# A nanobody against a bacterial SRPBCC family protein

The starting design is a 126-residue nanobody (VHH) that meets its target, a bacterial SRPBCC family protein, with all three CDR loops. Every structure and binding effect described here is computed, not measured.

Target sequence: MLKVFVSSVIPAPADQVWAIVRDFNDMPSWHPIVTRSTIEGGKASDCIGCIRSLTLADGVKVREQLLSLSDYDYNFSYCILESGLDVENYVAKVEFTPVTDSDHTFGRWSVEFDTPPGKEQEMADIISRTVFQDGFDALKKHFQARD

Starting nanobody: QVQLVESGGGLVQAGDSLRLSCAASGRTPFILADGWFRQALGKEREFVAVIILKDGETYYTDSVKGRFTISRDNAKNTVYLQMNSLKPEDTAVYYCARSLSDVGDISDFEGYVDYWGQGTQVTVSS

Modelled complex:
Amino acid sequence: MLKVFVSSVIPAPADQVWAIVRDFNDMPSWHPIVTRSTIEGGKASDCIGCIRSLTLADGVKVREQLLSLSDYDYNFSYCILESGLDVENYVAKVEFTPVTDSDHTFGRWSVEFDTPPGKEQEMADIISRTVFQDGFDALKKHFQARD
Amino acid sequence: QVQLVESGGGLVQAGDSLRLSCAASGRTPFILADGWFRQALGKEREFVAVIILKDGETYYTDSVKGRFTISRDNAKNTVYLQMNSLKPEDTAVYYCARSLSDVGDISDFEGYVDYWGQGTQVTVSS
């Protein structure tokens, strides 16, 4: 069982950051890795148990299921059901906390997962940088562009 | 481990065309950009071209604009460099490059490269 954790400070109020990220189906609008997303079966994107079918920039397909969502606590969790990736038992959580003295946002993105032997460091490094950190950096750019 | 392998280099005359290919020997998840660099004898490696996978946008160094075209086949996980109207100044070892990072500043693309090919020689005689 591997664990990855990335945190970042986003220069925007937490409710504004959350308003973007809470939409499980809207990942293509902010994350550089995702080209397309659809919710399977016509379900609402905030329905617990809904599945987003993602197409990544390189054409790889990923299916992820929403496990929890709290608008009060600004967090959600999800798992990977199917992907072209060398991961199993992948369960991730995204959380946002107000930084009260700056009115910025402390973001946390974490995951637990398994890999085939010998791929642990490679997969942990890719997830932490390409998925988590690049996602936070894209959110920072989004709010900078509003200036 | 993922290895990038270039092919299609060789000796040609000025005005000729070549097509370089770069294939990967393994699965590389989360690819965000592919590109080409070149290094002439006695010079520093320089940027040639990049394709941003999310939107398909391409960027080129000034000396190759209009002559070189970068493209990618997602199904084959292969990137190409079509080099037309070759000049002796294009003589170099050409390296393919692959990034798993969002490239924020194209002028700094080299800093985002995660995987390099071993290089293929292109020689353009006058």

Numbering runs sequentially along each chain and follows no antibody scheme.

In CDR1, Phe30 sits in a largely hydrophobic pocket formed by target Ile33, Leu56, Leu85, Ile126, Thr130 and Val131. Binder Ile31, Leu53 and framework Asn74 gather around target Asp58, while Lys54 of CDR2 reaches the backbone near target Pro32. CDR3 runs along a helical stretch of the target, with salt bridges to its Arg129 and Lys141. Each variant is built on, and compared with, the best design so far, called the working design.

## The Asp58 loop and the charged contacts

The first variant combines Ile31Tyr and Asp114Gln. Ile31 rests against target Asp58 and makes a backbone hydrogen bond to it, and Asp114 in CDR3 pairs with target Arg129. The combination is predicted to be strongly deleterious, and the model cannot place the nanobody reliably. A bulky ring beside the loop or the loss of a charge pair could be responsible, but the two cannot be separated here.

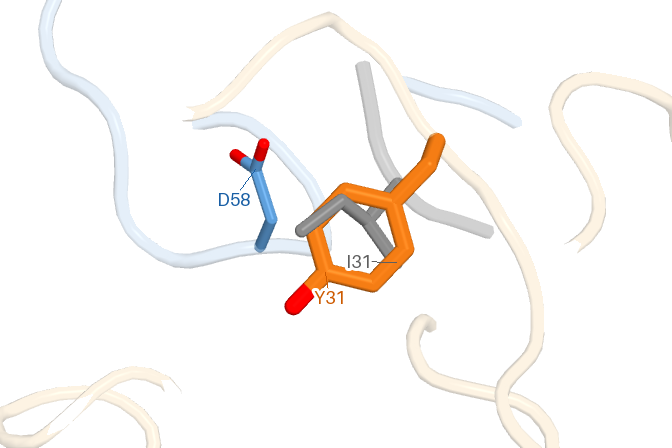
Ile31Tyr beside target Asp58, with the old side chain in gray, the new one in orange and the target in blue. Here and below, any dashes link polar atoms that lie close in one sampled model; the text follows the consensus of the predictions, so the two can differ.

Leu53Val shortens a CDR2 side chain that lies against target Ala57 and Asp58. The predicted effect is severely deleterious, again with no dependable binding orientation. Valine is also hydrophobic, but it branches closer to the backbone and probably lacks the reach to cover this loop. A conservative substitution can matter greatly where shape counts.

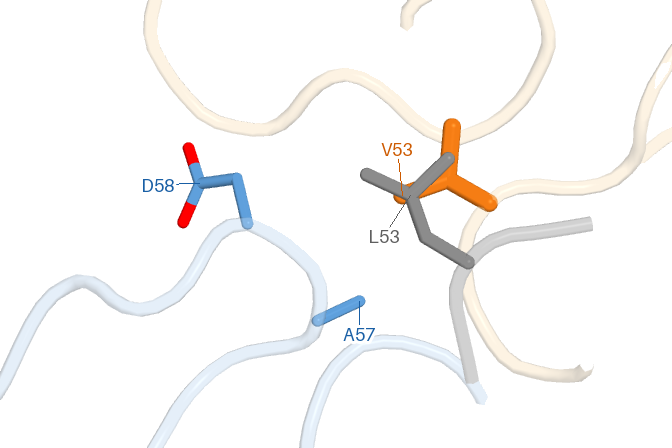
Leu53Val with target Ala57 and Asp58.

Arg27Asp and Asp102Tyr come together. Arg27 in CDR1 touches target Gly84 and hydrogen-bonds to its backbone. Asp102 in CDR3 contacts target Pro32, makes a backbone hydrogen bond to Asp134 and forms the salt bridge with Lys141. This variant is predicted to be deleterious. Asp27 has no lasting partner, while Tyr102 trades the salt bridge for packing against target Asp134, Ala138 and Lys141, and binder Gly104 gains a backbone hydrogen bond to that lysine. The added contacts apparently do not repay the losses, though either substitution could carry the cost.

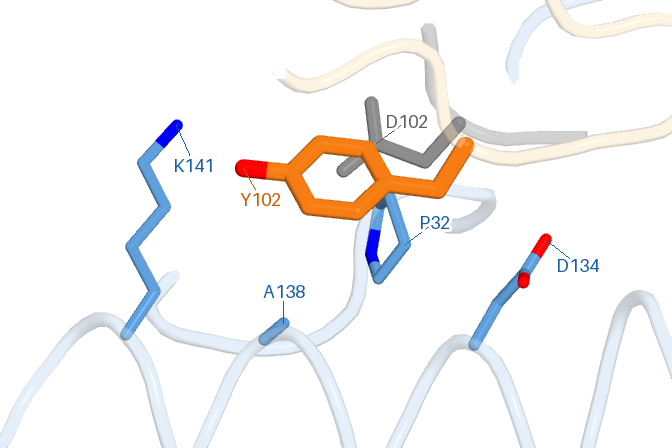
Asp102Tyr with target Pro32, Asp134, Ala138 and Lys141.

Asp114Phe replaces the acidic partner of target Arg129 with an aromatic ring. The prediction is a deleterious change. Phe114 lies against the arginine, and binder Tyr115 picks up a hydrogen bond to target Glu122, but the salt bridge is gone. This single substitution suggests that Arg129 is better served here by an opposite charge than by a nonpolar surface.

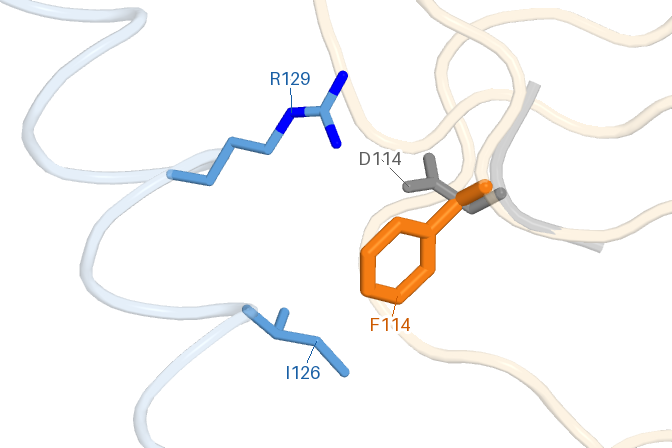
Asp114Phe with target Ile126 and Arg129.

Ile31Asp puts an acid where isoleucine leans on target Asp58. It is predicted to be neutral, so the starting sequence remains the working design. Asp31 keeps both the packing and the backbone hydrogen bond. That one acid is tolerated beside another suggests that this position works mainly through its main chain.

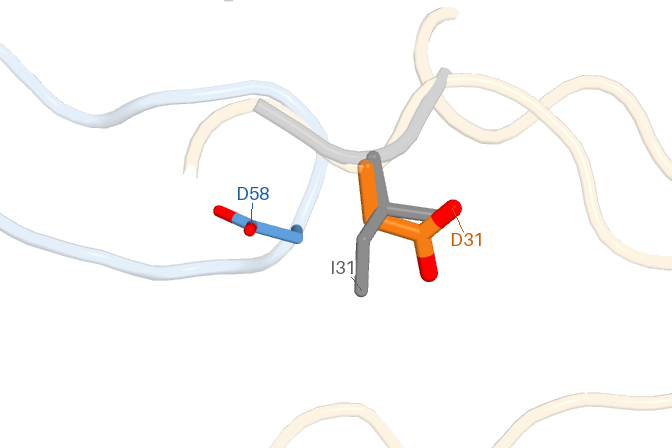
Ile31Asp beside target Asp58.

## CDR3 and the helical face

The next variant pairs Ile31Thr, at that same Asp58 contact, with Gly104Trp, at a CDR3 position that only grazes target Lys141. Together they are predicted to be beneficial, and both enter the working design. Thr31 keeps the backbone hydrogen bond without the packing, and Trp104 settles against Lys141. The salt bridge from binder Asp102 disappears, as does the contact of binder Pro29 with target Ile126. An indole can cover a lysine's long aliphatic chain, which is a plausible source of the gain, but neither substitution is tested alone.

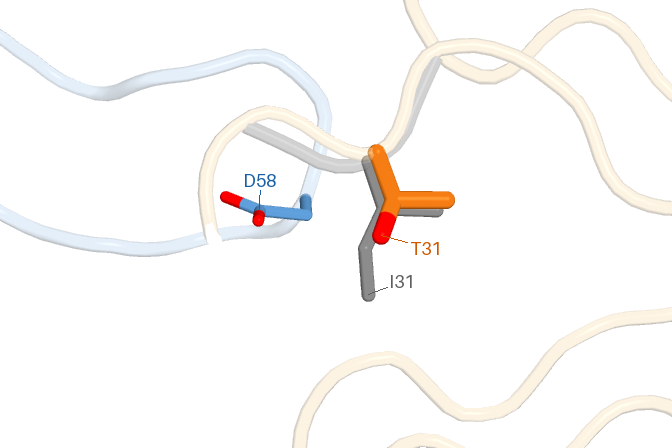
Ile31Thr beside target Asp58.

Ser101Arg and Asp102Asn alter neighbors in CDR3. Ser101 hydrogen-bonds to target Arg129, and Asp102 still touches target Pro32 and makes its backbone bond to Asp134. The pair is predicted to be beneficial and is carried forward. Asn102 preserves both contacts, and binder Trp104 now also reaches Asp134. Removing a negative charge near that target acid may help. Arg101, however, loses the hydrogen bond and brings a positive charge close to Arg129, so its contacts do not explain the improvement.

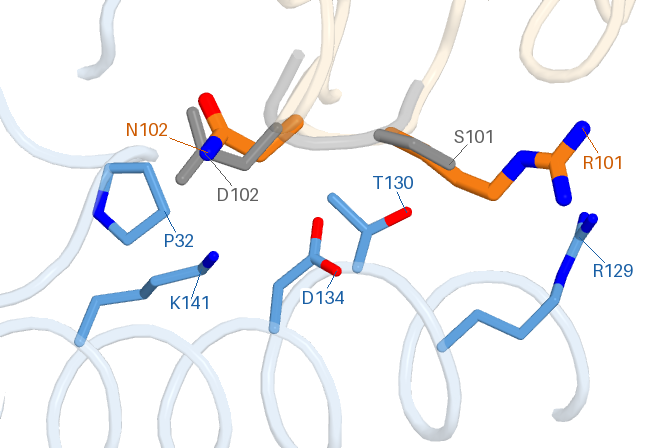
Asp102Asn and Ser101Arg with target Pro32, Arg129, Thr130, Asp134 and Lys141.

Asn102Ser shrinks the residue between target Pro32 and Asp134, while Asp114Glu lengthens the partner of target Arg129. A deleterious effect is predicted. Glu114 retains the salt bridge, Ser102 adds a hydrogen bond to Asp134, and binder Pro29 and Lys54 gain contacts with target Leu85 and Thr35, respectively. Trp104, though, loses touch with Asp134. These contacts give no clear explanation, and they show that an extra hydrogen bond does not guarantee a better design.

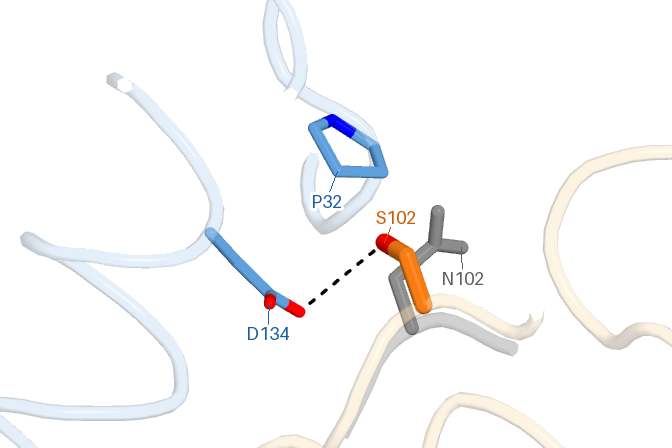
Asn102Ser with target Pro32 and Asp134.

Leu32Trp and Asn102Phe introduce large rings, one where CDR1 meets target Ile33 and the other beside target Pro32 and Asp134. This variant is predicted to be strongly deleterious. Trp32 spreads onto Pro32, Phe102 extends to target Asp137 and Ala138, and binder Trp104 leaves Asp134 while gaining Lys140. Meanwhile, binder Arg27 and Thr31 lose their hydrogen bonds to target Gly84 and Asp58. The added bulk probably nudges CDR1 out of position, although the share of each substitution is unknown.

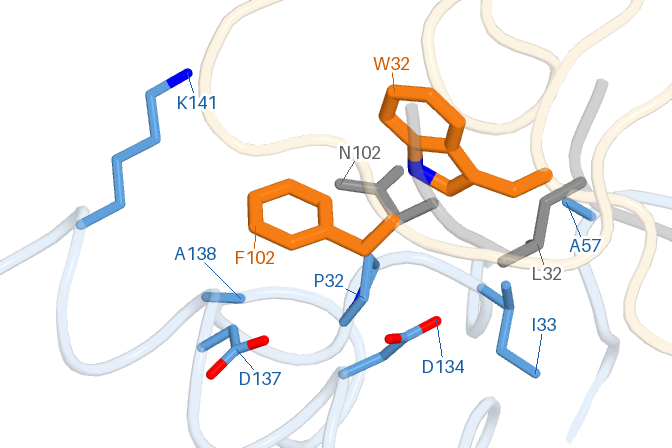
Asn102Phe and Leu32Trp among target residues including Pro32, Ile33, Asp134, Asp137 and Ala138.

Ser99Ala removes a hydroxyl from a CDR3 residue with no persistent target contact. The substitution is predicted to be beneficial and joins the working design. Ala99 does not engage the target either, but its neighbor Leu100 gains a backbone hydrogen bond to target Arg129. The effect is probably indirect, with alanine favoring a loop shape that presents the main chain to the helix.

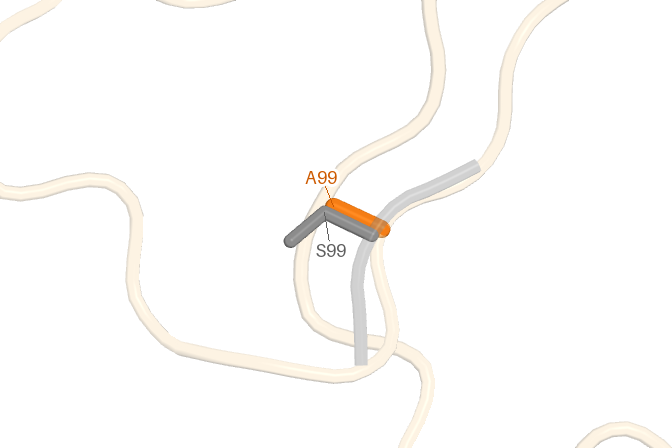
Ser99Ala, with no target residue near enough to draw.

## In and around the CDR contacts

Asp55Thr in CDR2 and Ser107Gly in CDR3 change residues that make no regular contact with the target. The result is predicted to be neutral, and neither is kept. The replacements also find no partner, which likely explains why they matter so little.

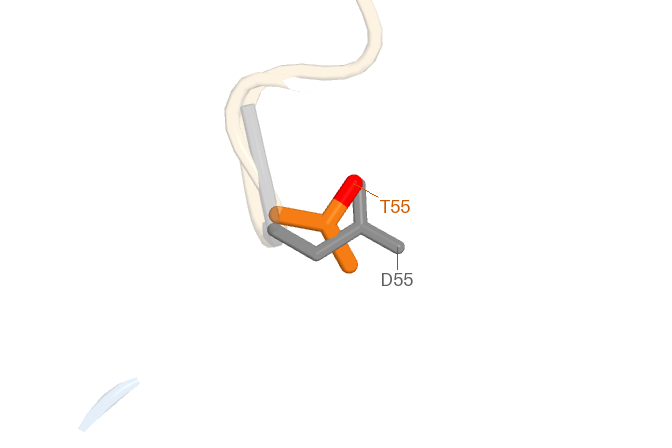
Asp55Thr, with no target residue within drawing range.

Lys54Asp is combined with Leu100Arg. In the working design, Lys54 lies against target Pro32 and hydrogen-bonds to the backbone of Pro28, His31 and Val34, while Leu100 makes backbone bonds to target Arg129 and Thr130. The prediction is strongly deleterious, and no trustworthy complex emerges. Lysine can donate hydrogen bonds to backbone carbonyls, whereas a charged aspartate side chain cannot. Arg100 also adds positive charge near Arg129, so either change could be the cause.

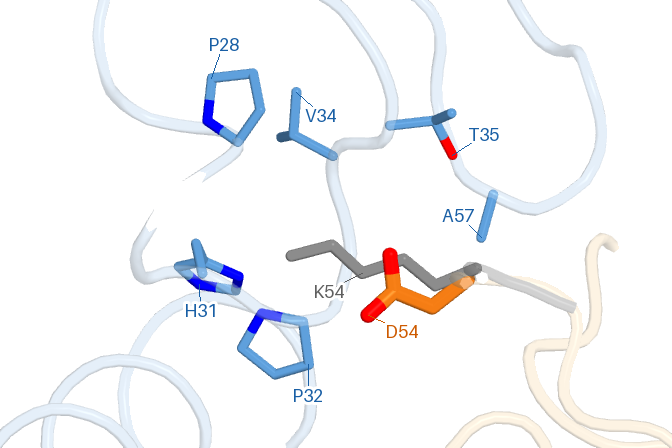
Lys54Asp laid onto the earlier design's pose, with target Pro28, His31, Pro32, Val34, Thr35 and Ala57.

Glu57Asp in CDR2 and Asp108Asn in CDR3 modify acids that have no stable target partner. This pair is predicted to be neutral and is not retained. Neither new residue engages the target, so the shorter chain and the lost charge probably go unfelt at the interface.

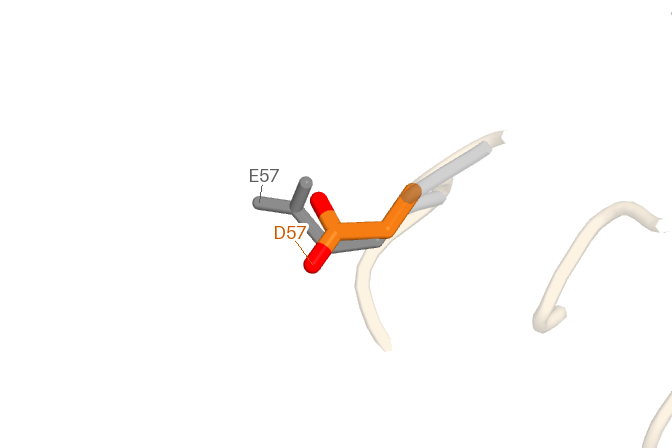
Glu57Asp, with no target residue close enough to show.

Phe30Trp enlarges the CDR1 ring held among target Ile33, Leu56, Leu85, Ile126, Thr130 and Val131. It is predicted to be deleterious. Trp30 stays in the pocket, keeps a backbone bond to target Asp58 and reaches Val60, but loses Thr130. Binder Pro29 and Leu32 gain some packing, while Leu100 gives up its bond to target Arg129. The pocket seems to admit the larger ring only at the expense of the fit along the helix.

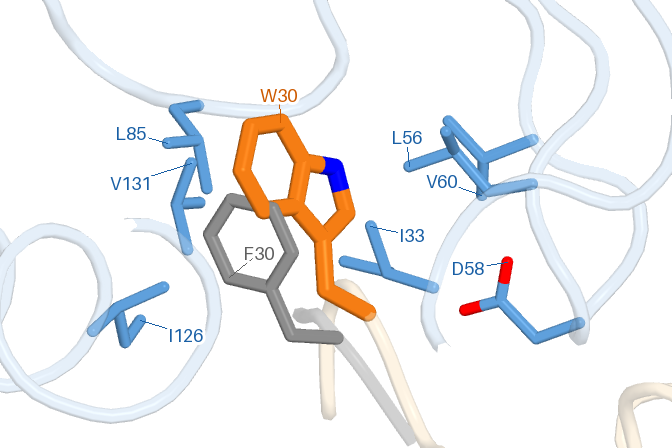
Phe30Trp with target Ile33, Leu56, Asp58, Val60, Leu85, Ile126 and Val131.

## The flanks of CDR2 and CDR3

Glu57Asp now appears alone, shortening a binder side chain that has no steady hold on the target. Its predicted effect is neutral, and the working design stands. Asp57 makes no lasting contact either, consistent with the earlier paired variant.

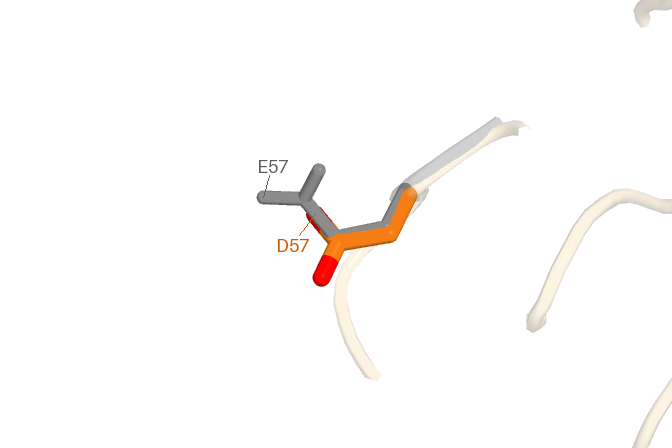
Glu57Asp alone, with no target residue near enough to draw.

Asp55Thr and Glu57Asp then change both of these unengaged CDR2 positions at once. The variant is predicted to be neutral and is left aside. Neither replacement finds a target partner. Although close in sequence to binder Leu53 and Lys54, these positions appear to contribute little to recognition.

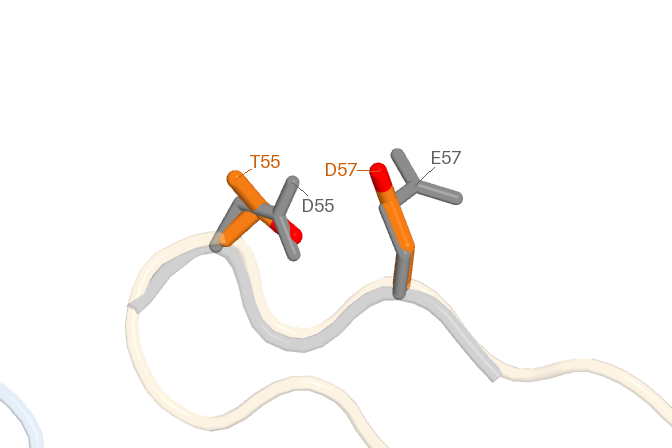
Asp55Thr and Glu57Asp, with no target residue within drawing range.

Ile106Val and Ser107Gly trim CDR3 residues that lack consistent target contacts. The prediction is neutral, so neither is adopted. The smaller residues likewise stay unengaged. Compare Leu53Val, where losing a single carbon at a packed position carries a large predicted cost.

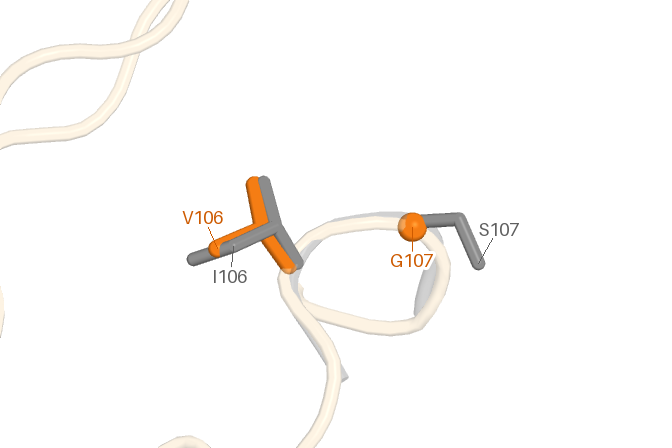
Ile106Val and Ser107Gly, with no target residue close enough to show.

## The interface as a whole

The best design carries Ile31Thr, Ser99Ala, Ser101Arg, Asp102Asn and Gly104Trp. Together these are predicted to be strongly beneficial relative to the start, and the interface is modelled with confidence.

Final nanobody: QVQLVESGGGLVQAGDSLRLSCAASGRTPFTLADGWFRQALGKEREFVAVIILKDGETYYTDSVKGRFTISRDNAKNTVYLQMNSLKPEDTAVYYCARALRNVWDISDFEGYVDYWGQGTQVTVSS

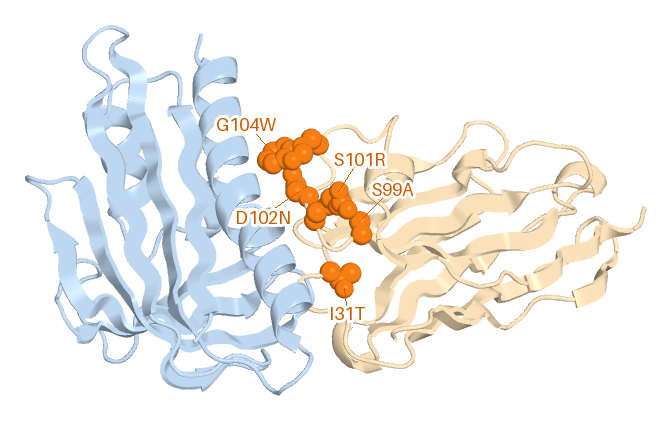
The whole final complex, with the target in pale blue, the binder in pale orange and the side chains that differ from the start as orange spheres.

In CDR1 and CDR2, the predictions favor closely fitted hydrophobic side chains: phenylalanine over tryptophan at binder position 30, and leucine over valine at 53. Position 31 accepts modest side chains that preserve its backbone bond to target Asp58. The favored design also keeps long, positive hydrogen-bond donors, with Lys54 at the backbone around target Pro32 and Arg27 at target Gly84 and Asp86. Acids at these two positions fare poorly, though only paired substitutions test them.

Along the helical face, the predictions favor alanine at binder position 99, backbone bonds from Leu100, and aspartate at 114 opposite target Arg129. With less certainty about individual credit, they also favor arginine at 101, a neutral amide at 102, and tryptophan at 104 lying across target Asp134, Asp137, Ala138 and Lys141. They argue against giving up the Arg129 salt bridge or crowding positions 32 and 102 with aromatic rings, and they show little to gain from the small changes tried at 55, 57 and 106 to 108.